User: An arginine on a helix of my target, a bacterial anti-sigma factor antagonist, meets both hydrophobic and acidic side chains of a 69-residue minibinder.

The target sequence is: MEIASEKEKDWVVVSVTGRIDAVTAPEFEKALAEQVARGEKNFLLNFIGLDYISSAGLRSILATAQKLKPGGGKMIFSGLRGTVRDIFQISGFATMFKIFDTREDALK

The starting binder is: GKLTEEEFLENLIIVAFYANEYYLKKKGKKISKEDVEKLKKMKKEDTSKRLRKFLAKYIKSLEEQGLVQ

Backbone model:
């Protein structure tokens, strides 16, 4: 799993490549927590390179989203494909979060 | 509260699944058999014991209600 973070406009764009599973979910959650600790409030999770997400990954997303709520922060997603897109649909996450086809559409 | 953070977050996941079931019913939509197989894979590979039990019950409920196609 590879994670890259960059700032674009008022958003931190967190791009994940590979898998978020029980082994890698702690690293993913830590990367998000570091951005929260730096004061970032608006998160775009760019999953174009993500091939799989486990329940541990879904928990990490919720944990971070809950930390952002008191400050009015936002979490949105782009590039959901294949199994990851289907997991978001069937888990109900697609009804909880704004999801965009591309990073560019998310940041307009 | 009295729940651990992990239990609380798992409860939110469960609520999200039930929200999707409500959406399917409201919109007259169904979940594909391929998507059910993805739930079964999630249940098998890396889901907590509590979430595995929930997913087994949830999948069975969807099938019994005719929400799988």
């Amino acid at each position: 799993m590879e994670i890259a973070s960059e700032k674009e406009k008022d958003w931190v764009v967190v791009s994940v490549t590979g898998r978020i599973d029980a082994v890698t979910a702690p690293e993913f959650e830590k990367a998000l927590a570091e951005q929260v600790a730096r004061g970032e409030k608006n998160f775009l999770l760019n999953f174009i390179g993500l091939d799989y997400i486990s329940s541990a990954g879904l928990r990490s997303i919720l944990a971070t989203a809950q930390k952002l709520k008191p400050g009015g922060g936002k979490m949105i997603f782009s590039g959901l494909r294949g199994t990851v897109r289907d997991i978001f649909q069937i888990s109900g996450f697609a009804t909880m979060f704004k999801i965009f086809d591309t990073r560019e559409d998310a940041l307009k | 509260g009295k729940l651990t953070e992990e239990e609380f977050l798992e409860n939110l996941i469960i609520v999200a699944f039930y929200a999707n079931e409500y959406y399917l019913k409201k919109k007259g939509k169904k979940i594909s058999k391929e998507d059910v197989e993805k739930l079964k894979k999630m249940k098998k590979e890396d889901t907590s014991k509590r979430l595995r039990k929930f997913l087994a019950k949830y999948i069975k409920s969807l099938e019994e209600q005719g929400l799988v196609q």

How do they fit together?

Advisor: That residue is target Arg59. Binder Leu9 and Ile13 lie against it, and Glu10 forms a salt bridge with it. Further along the binder's first helix, Ala16 and Phe17 cover the target's Ile90 to Phe93 stretch, while the second helix meets target Asp86, Ile87 and Ile90. All structures and changes in binding here are computed, not measured. Each step is compared with the template, the best design so far.

User: Does Ala16→Met in the binder tend to improve or spoil predicted binding?

Advisor: It tends to spoil it. Ala16 rests against target Gly92 and Phe93, whereas the methionine variant cannot be placed reliably on the target. The spot may have too little room for a long side chain.

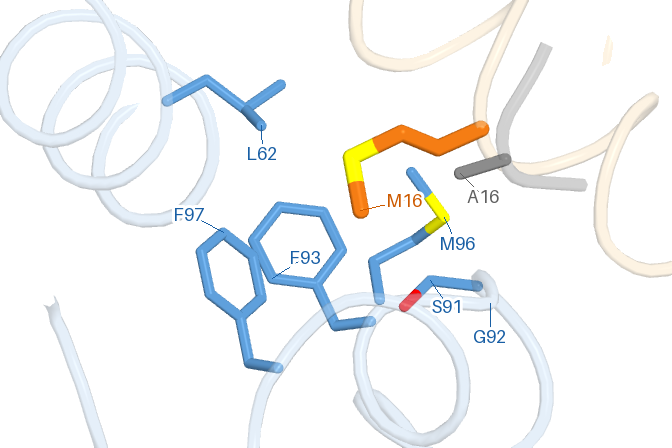
Ala16→Met, with the old side chain gray, the new one orange, and target residues, including Gly92 and Phe93, blue. The close-ups each come from a single predicted structure, whose polar contacts are dashed; the discussion ignores those that don't recur across predictions.

User: Could Glu45→Arg give the binder a tighter hold?

Advisor: No, a looser hold is predicted. Glu45, in the second helix, grazes target Arg19 and Tyr52, and with arginine no dependable complex emerges. Repulsion from target Arg19 is a plausible cause.

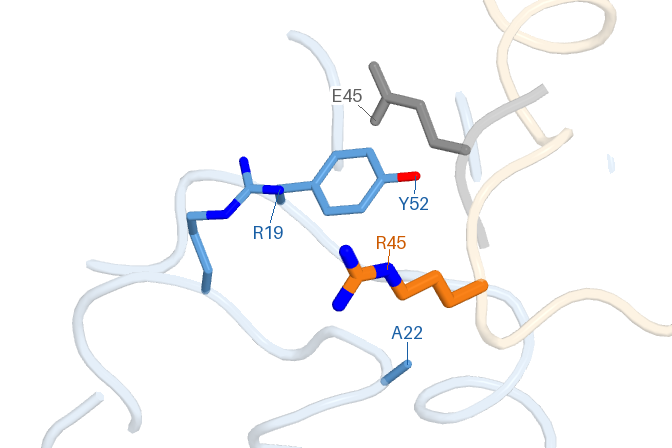
Glu45→Arg, laid onto the earlier design's pose, near target Arg19 and Tyr52.

User: Does the Tyr18→Arg variant gain or lose affinity compared with the template?

Advisor: It gains predicted affinity and becomes the template. Neither residue at this first-helix position keeps a lasting contact with the target. Binder Lys41 newly leans on target Tyr52, so the effect may be indirect, but the local contacts do not explain it.

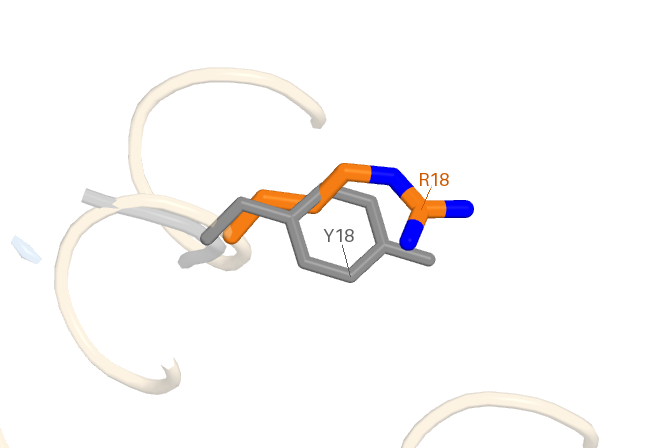
Tyr18→Arg, with no target residue near enough to be drawn.

User: How would you classify Asp46→Glu: affinity-enhancing, affinity-reducing or neutral?

Advisor: Affinity-enhancing in the prediction, so it is carried forward. Both versions of this binder loop residue hydrogen-bond to target Ser55 and form a salt bridge with Arg59. Glutamate's extra methylene may let the carboxylate reach the same partners with less strain.

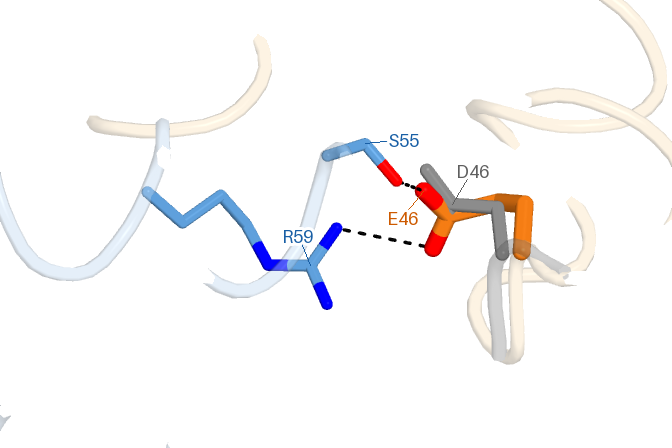
Asp46→Glu beside target Ser55 and Arg59.

User: Do Glu46→His and Ser48→His together improve or spoil binding?

Advisor: They are predicted to spoil it badly. His46 keeps the hydrogen bond to target Ser55 but loses the salt bridge to Arg59, which binder loop position 48 only brushes before and after. Losing the negative charge is a likely cause, though this step cannot separate the substitutions.

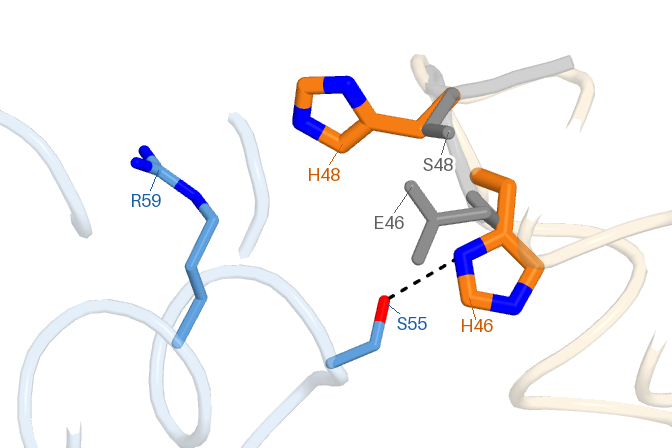
Glu46→His and Ser48→His near target Ser55 and Arg59.

User: Might Leu51→Ile tighten the hold on the target?

Advisor: No, the modelled hold stays similar, and the template keeps leucine. Either isomer, on the binder's third helix, only skims target Arg59. Binder Ile13 picks up a contact with target Leu58, to no evident benefit.

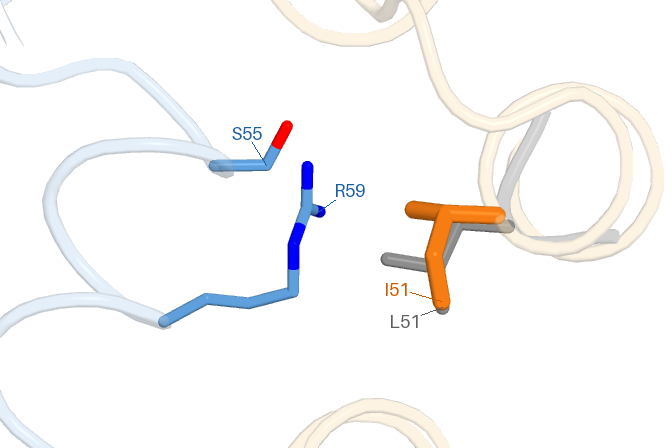
Leu51→Ile near target Ser55 and Arg59.

User: Explain whether Glu10→Asp gains or loses affinity.

Advisor: It gains computed affinity and joins the template. Although Glu10 pairs with target Arg59 in the starting design, it has no stable target contact going into this step. Aspartate restores the salt bridge, perhaps because its shorter side chain holds the charge in a better place on the first helix.

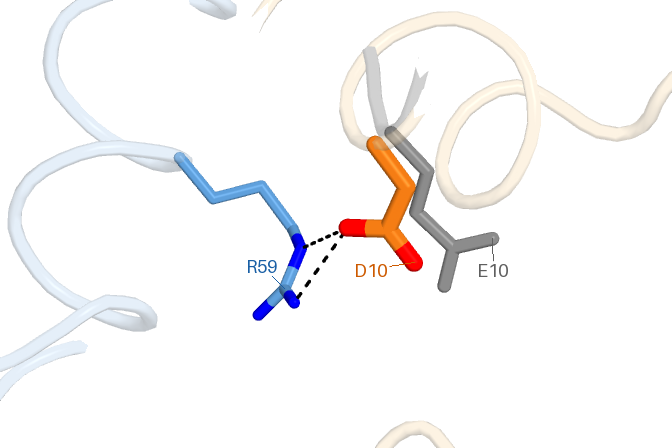
Glu10→Asp beside target Arg59.

User: Is Phe8→Leu affinity-enhancing, affinity-reducing or neutral?

Advisor: Affinity-reducing, by prediction. Phe8, on the first helix, lies against target Gln66, which leucine hardly reaches. The broad ring probably covers the glutamine better than a smaller, branched side chain can.

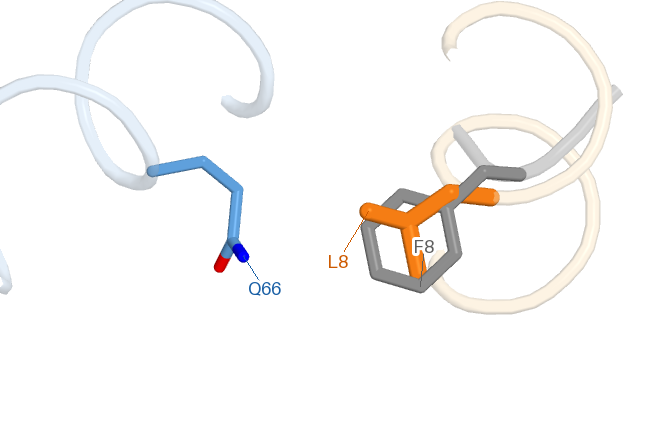
Phe8→Leu beside target Gln66.

User: Tell me whether Phe17→Gly with Asp35→Glu tends to improve or spoil binding.

Advisor: The pair is expected to spoil it severely. In the template, Phe17 sits against target Ile90 and Ser91, and its backbone hydrogen-bonds to that of Ser91. Binder Asp35, on the second helix, touches target Ile90 near the similarly charged Asp86. The variant has no trustworthy bound arrangement, so its contacts cannot show which substitution is responsible.

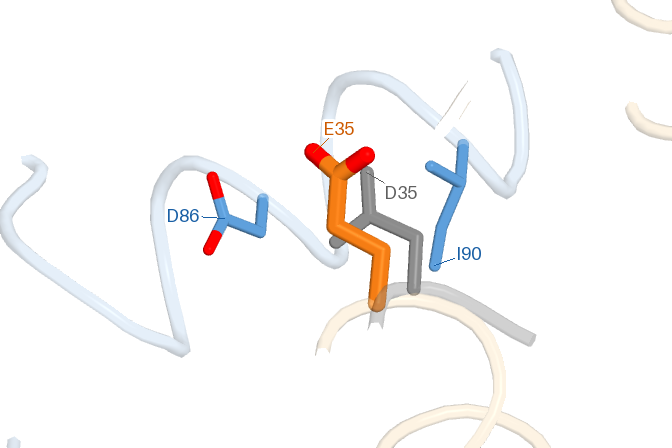
Asp35→Glu near target Asp86 and Ile90.

User: Could Glu6→Gly make the binder hold on more tightly?

Advisor: No, the predicted hold is looser. Glu6, early in the first helix, has a glancing contact with target Arg59, and glycine has no consistent contact. The cost may come from removing an acid near the arginine or from glycine's tendency to destabilize helices.

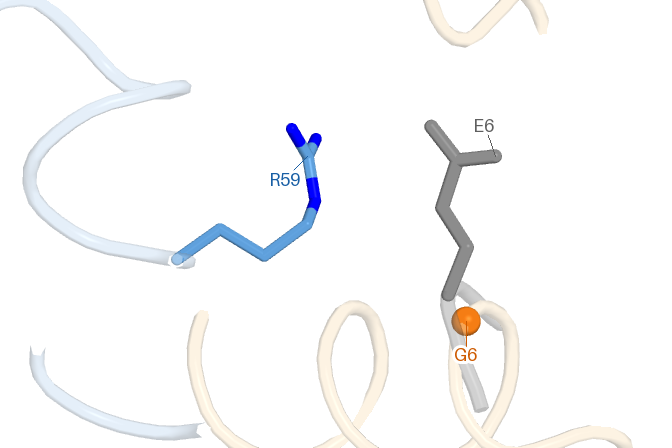
Glu6→Gly near target Arg59.

User: Against the template, does Lys41→Phe gain or lose affinity?

Advisor: It loses affinity in the model. Both side chains reach from the second helix to target Tyr52, and phenylalanine removes a positive charge close to target Arg19. Binder Asn20 also gains contact with target Gly92. These changes look helpful, so the contacts leave the loss unexplained.

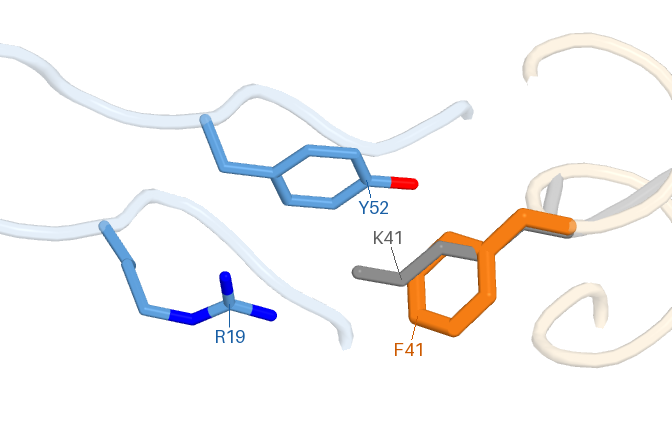
Lys41→Phe near target Arg19 and Tyr52.

User: How would you classify Ala16→Ser combined with Met42→Tyr?

Advisor: As strongly affinity-reducing in the prediction. Ser16 still meets target Phe93 and hydrogen-bonds to the Ser91 backbone, but leaves Gly92. On the second helix, Met42 touches target Ser55 and Ile87, whereas tyrosine lies against Tyr52, Ser54 and Ile87 and hydrogen-bonds to the backbone of Ile53 and Ser55.

Elsewhere, binder Ile13 gains target Leu58, but binder Phe8 and Lys38 lose their packing against target Gln66 and Thr83, respectively. The new hydrogen bonds may not repay the cost of burying polar groups and shifting the interface, and neither substitution can be blamed alone.

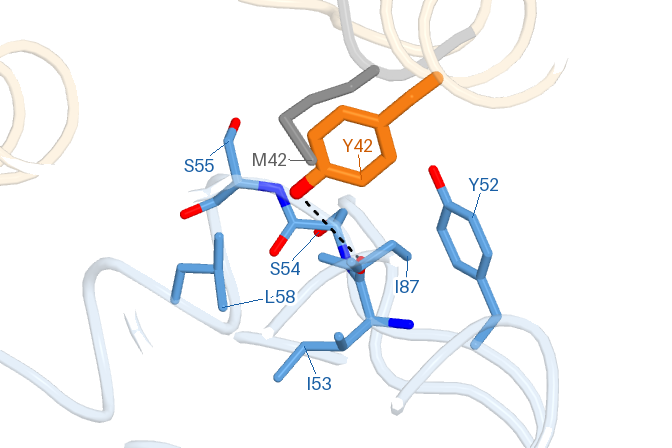
Met42→Tyr among target residues including Tyr52, Ile53, Ser55 and Ile87.

User: Does pairing Phe17→Gly with Leu51→Ala improve binding or spoil it?

Advisor: It spoils predicted binding by a wide margin. The template has Phe17 against target Ile90 and Ser91, and Leu51 at the fringe of target Ser55 and Arg59, but the variant finds no convincing placement. Removing both large hydrophobic side chains could weaken the interface, the binder's fold, or both.

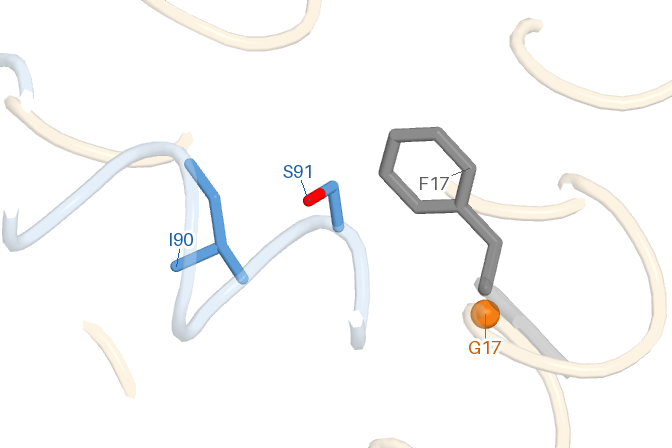
Phe17→Gly beside target Ile90 and Ser91.

User: Could Phe17→Arg give a tighter hold?

Advisor: No, the computed hold is far looser. Arginine still touches target Ser91 but loses the backbone hydrogen bond to it and the packing against Ile90. Binder Ala16 also parts from target Phe93, and new hydrogen bonds from binder Asn20 and Tyr58 to the target backbone do not compensate. A charged side chain seems a poor replacement for a ring beside the nonpolar isoleucine.

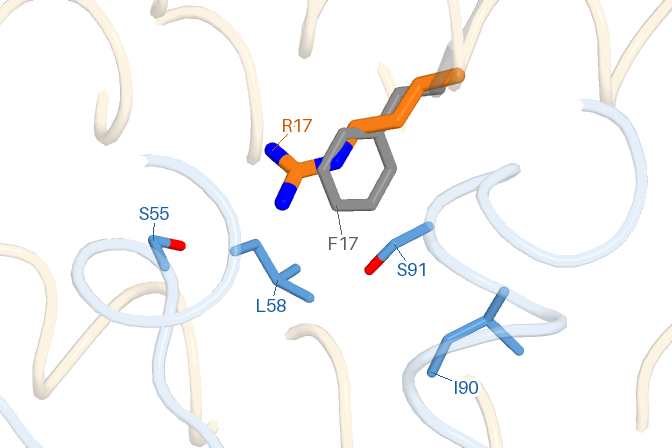
Phe17→Arg with target Ser55, Leu58, Ile90 and Ser91.

User: Would the Glu46→Ile variant gain or lose affinity?

Advisor: It loses a great deal of predicted affinity. Isoleucine rests on target Ser55, but the hydrogen bond to that serine and the salt bridge to Arg59 are gone. Among other shifts, binder Lys41 leaves target Tyr52. Together with the aspartate and histidine variants, this suggests that the loop needs an acid here.

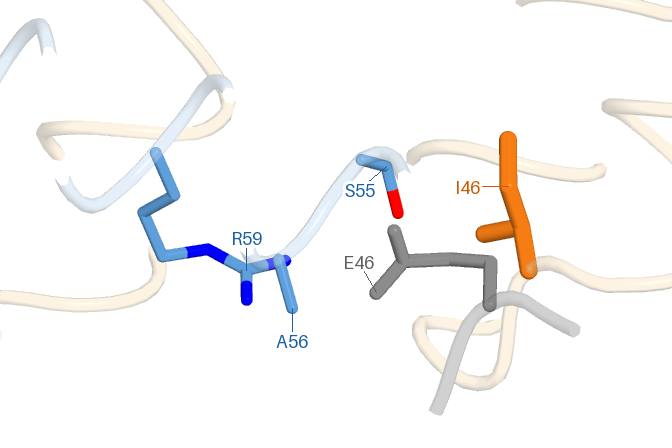
Glu46→Ile near target Ser55, Ala56 and Arg59.

User: Classify Glu5→Arg plus Glu6→Leu as affinity-enhancing, affinity-reducing or neutral.

Advisor: Affinity-enhancing, as modelled, and both enter the template. Glu5 scarcely reaches target Ala63, while Arg5 forms a salt bridge with target Glu29. Leu6 turns a marginal contact with target Arg59 into packing, presumably along the arginine's hydrocarbon stem. Either substitution could carry the gain. Since binder position 6 can do without an acid here, glycine's drawback may be its flexibility or missing side chain.

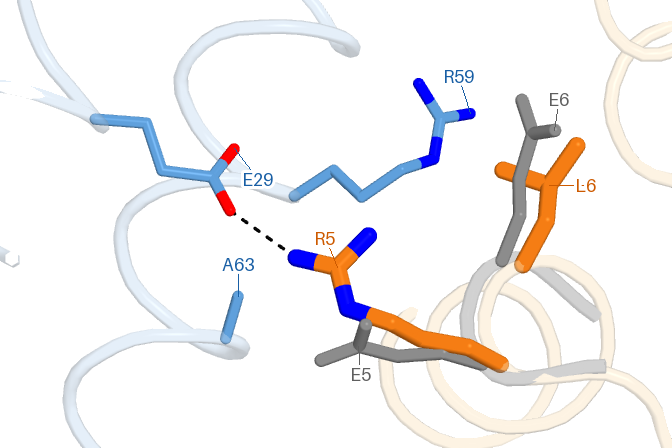
Glu5→Arg and Glu6→Leu with target Glu29, Arg59 and Ala63.

User: Does Phe17→Gly by itself tend to improve or spoil binding?

Advisor: It is predicted to spoil it greatly. Glycine retains the backbone hydrogen bond with target Ser91, but the packing against Ile90 and Ser91 disappears, and binder Leu6 comes away from target Arg59. The backbone bond apparently cannot stand in for the ring, whose removal may also account for much of the loss in the paired Gly17 variants.

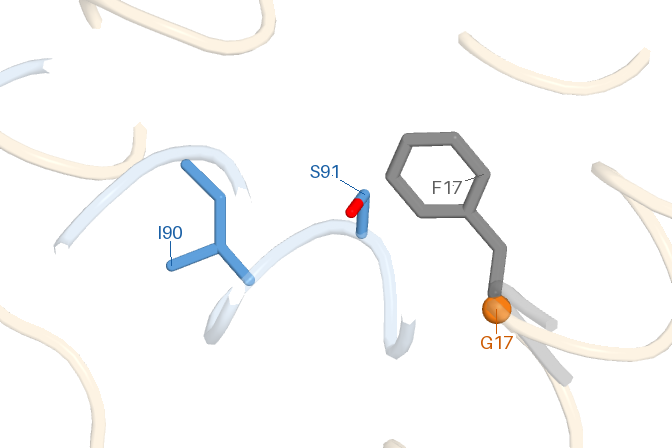
Phe17→Gly next to target Ile90 and Ser91.

User: Which design comes out best overall?

Advisor: The template carrying Glu5→Arg, Glu6→Leu, Glu10→Asp, Tyr18→Arg and Asp46→Glu. It is predicted to bind far better than the starting design, and its interface is modelled with confidence.

Its sequence is: GKLTRLEFLDNLIIVAFRANEYYLKKKGKKISKEDVEKLKKMKKEETSKRLRKFLAKYIKSLEEQGLVQ

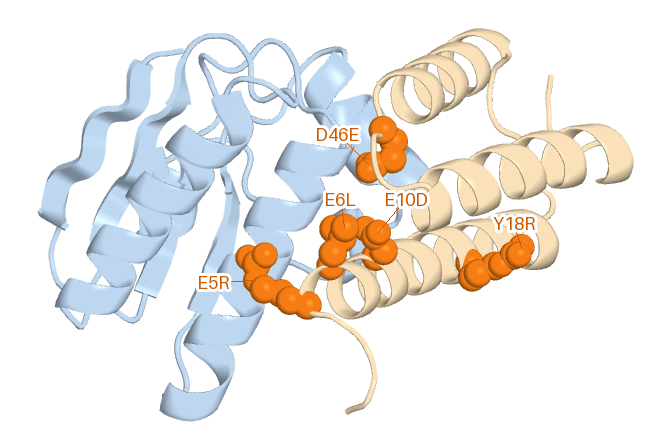
The final complex, with the target pale blue, the binder pale orange, and side chains that differ from the start as orange spheres.

User: What does this target want from a binder?

Advisor: The predictions favor surrounding target Arg59 with acids for its charge and hydrophobic side chains for its stem. Reach appears to matter, since aspartate is preferred at binder position 10 and glutamate at 46, where it also hydrogen-bonds to target Ser55. Binder Leu9 and Ile13 supply packing, though neither is varied. Leu6 adds more, and is favored jointly with Arg5, which pairs with target Glu29.

They also favor phenylalanine at binder position 17 against target Ile90 and Ser91, a small alanine at 16 against target Gly92 and Phe93, and phenylalanine at 8 against target Gln66. Binder Arg18 helps for no clear reason at the interface.

In the binder, the predictions argue most strongly against removing the ring at 17 or the acid at 46, and against combining Ser16 with Tyr42. They also disfavor methionine at 16, glycine at 6, leucine at 8, phenylalanine at 41 and arginine at 45.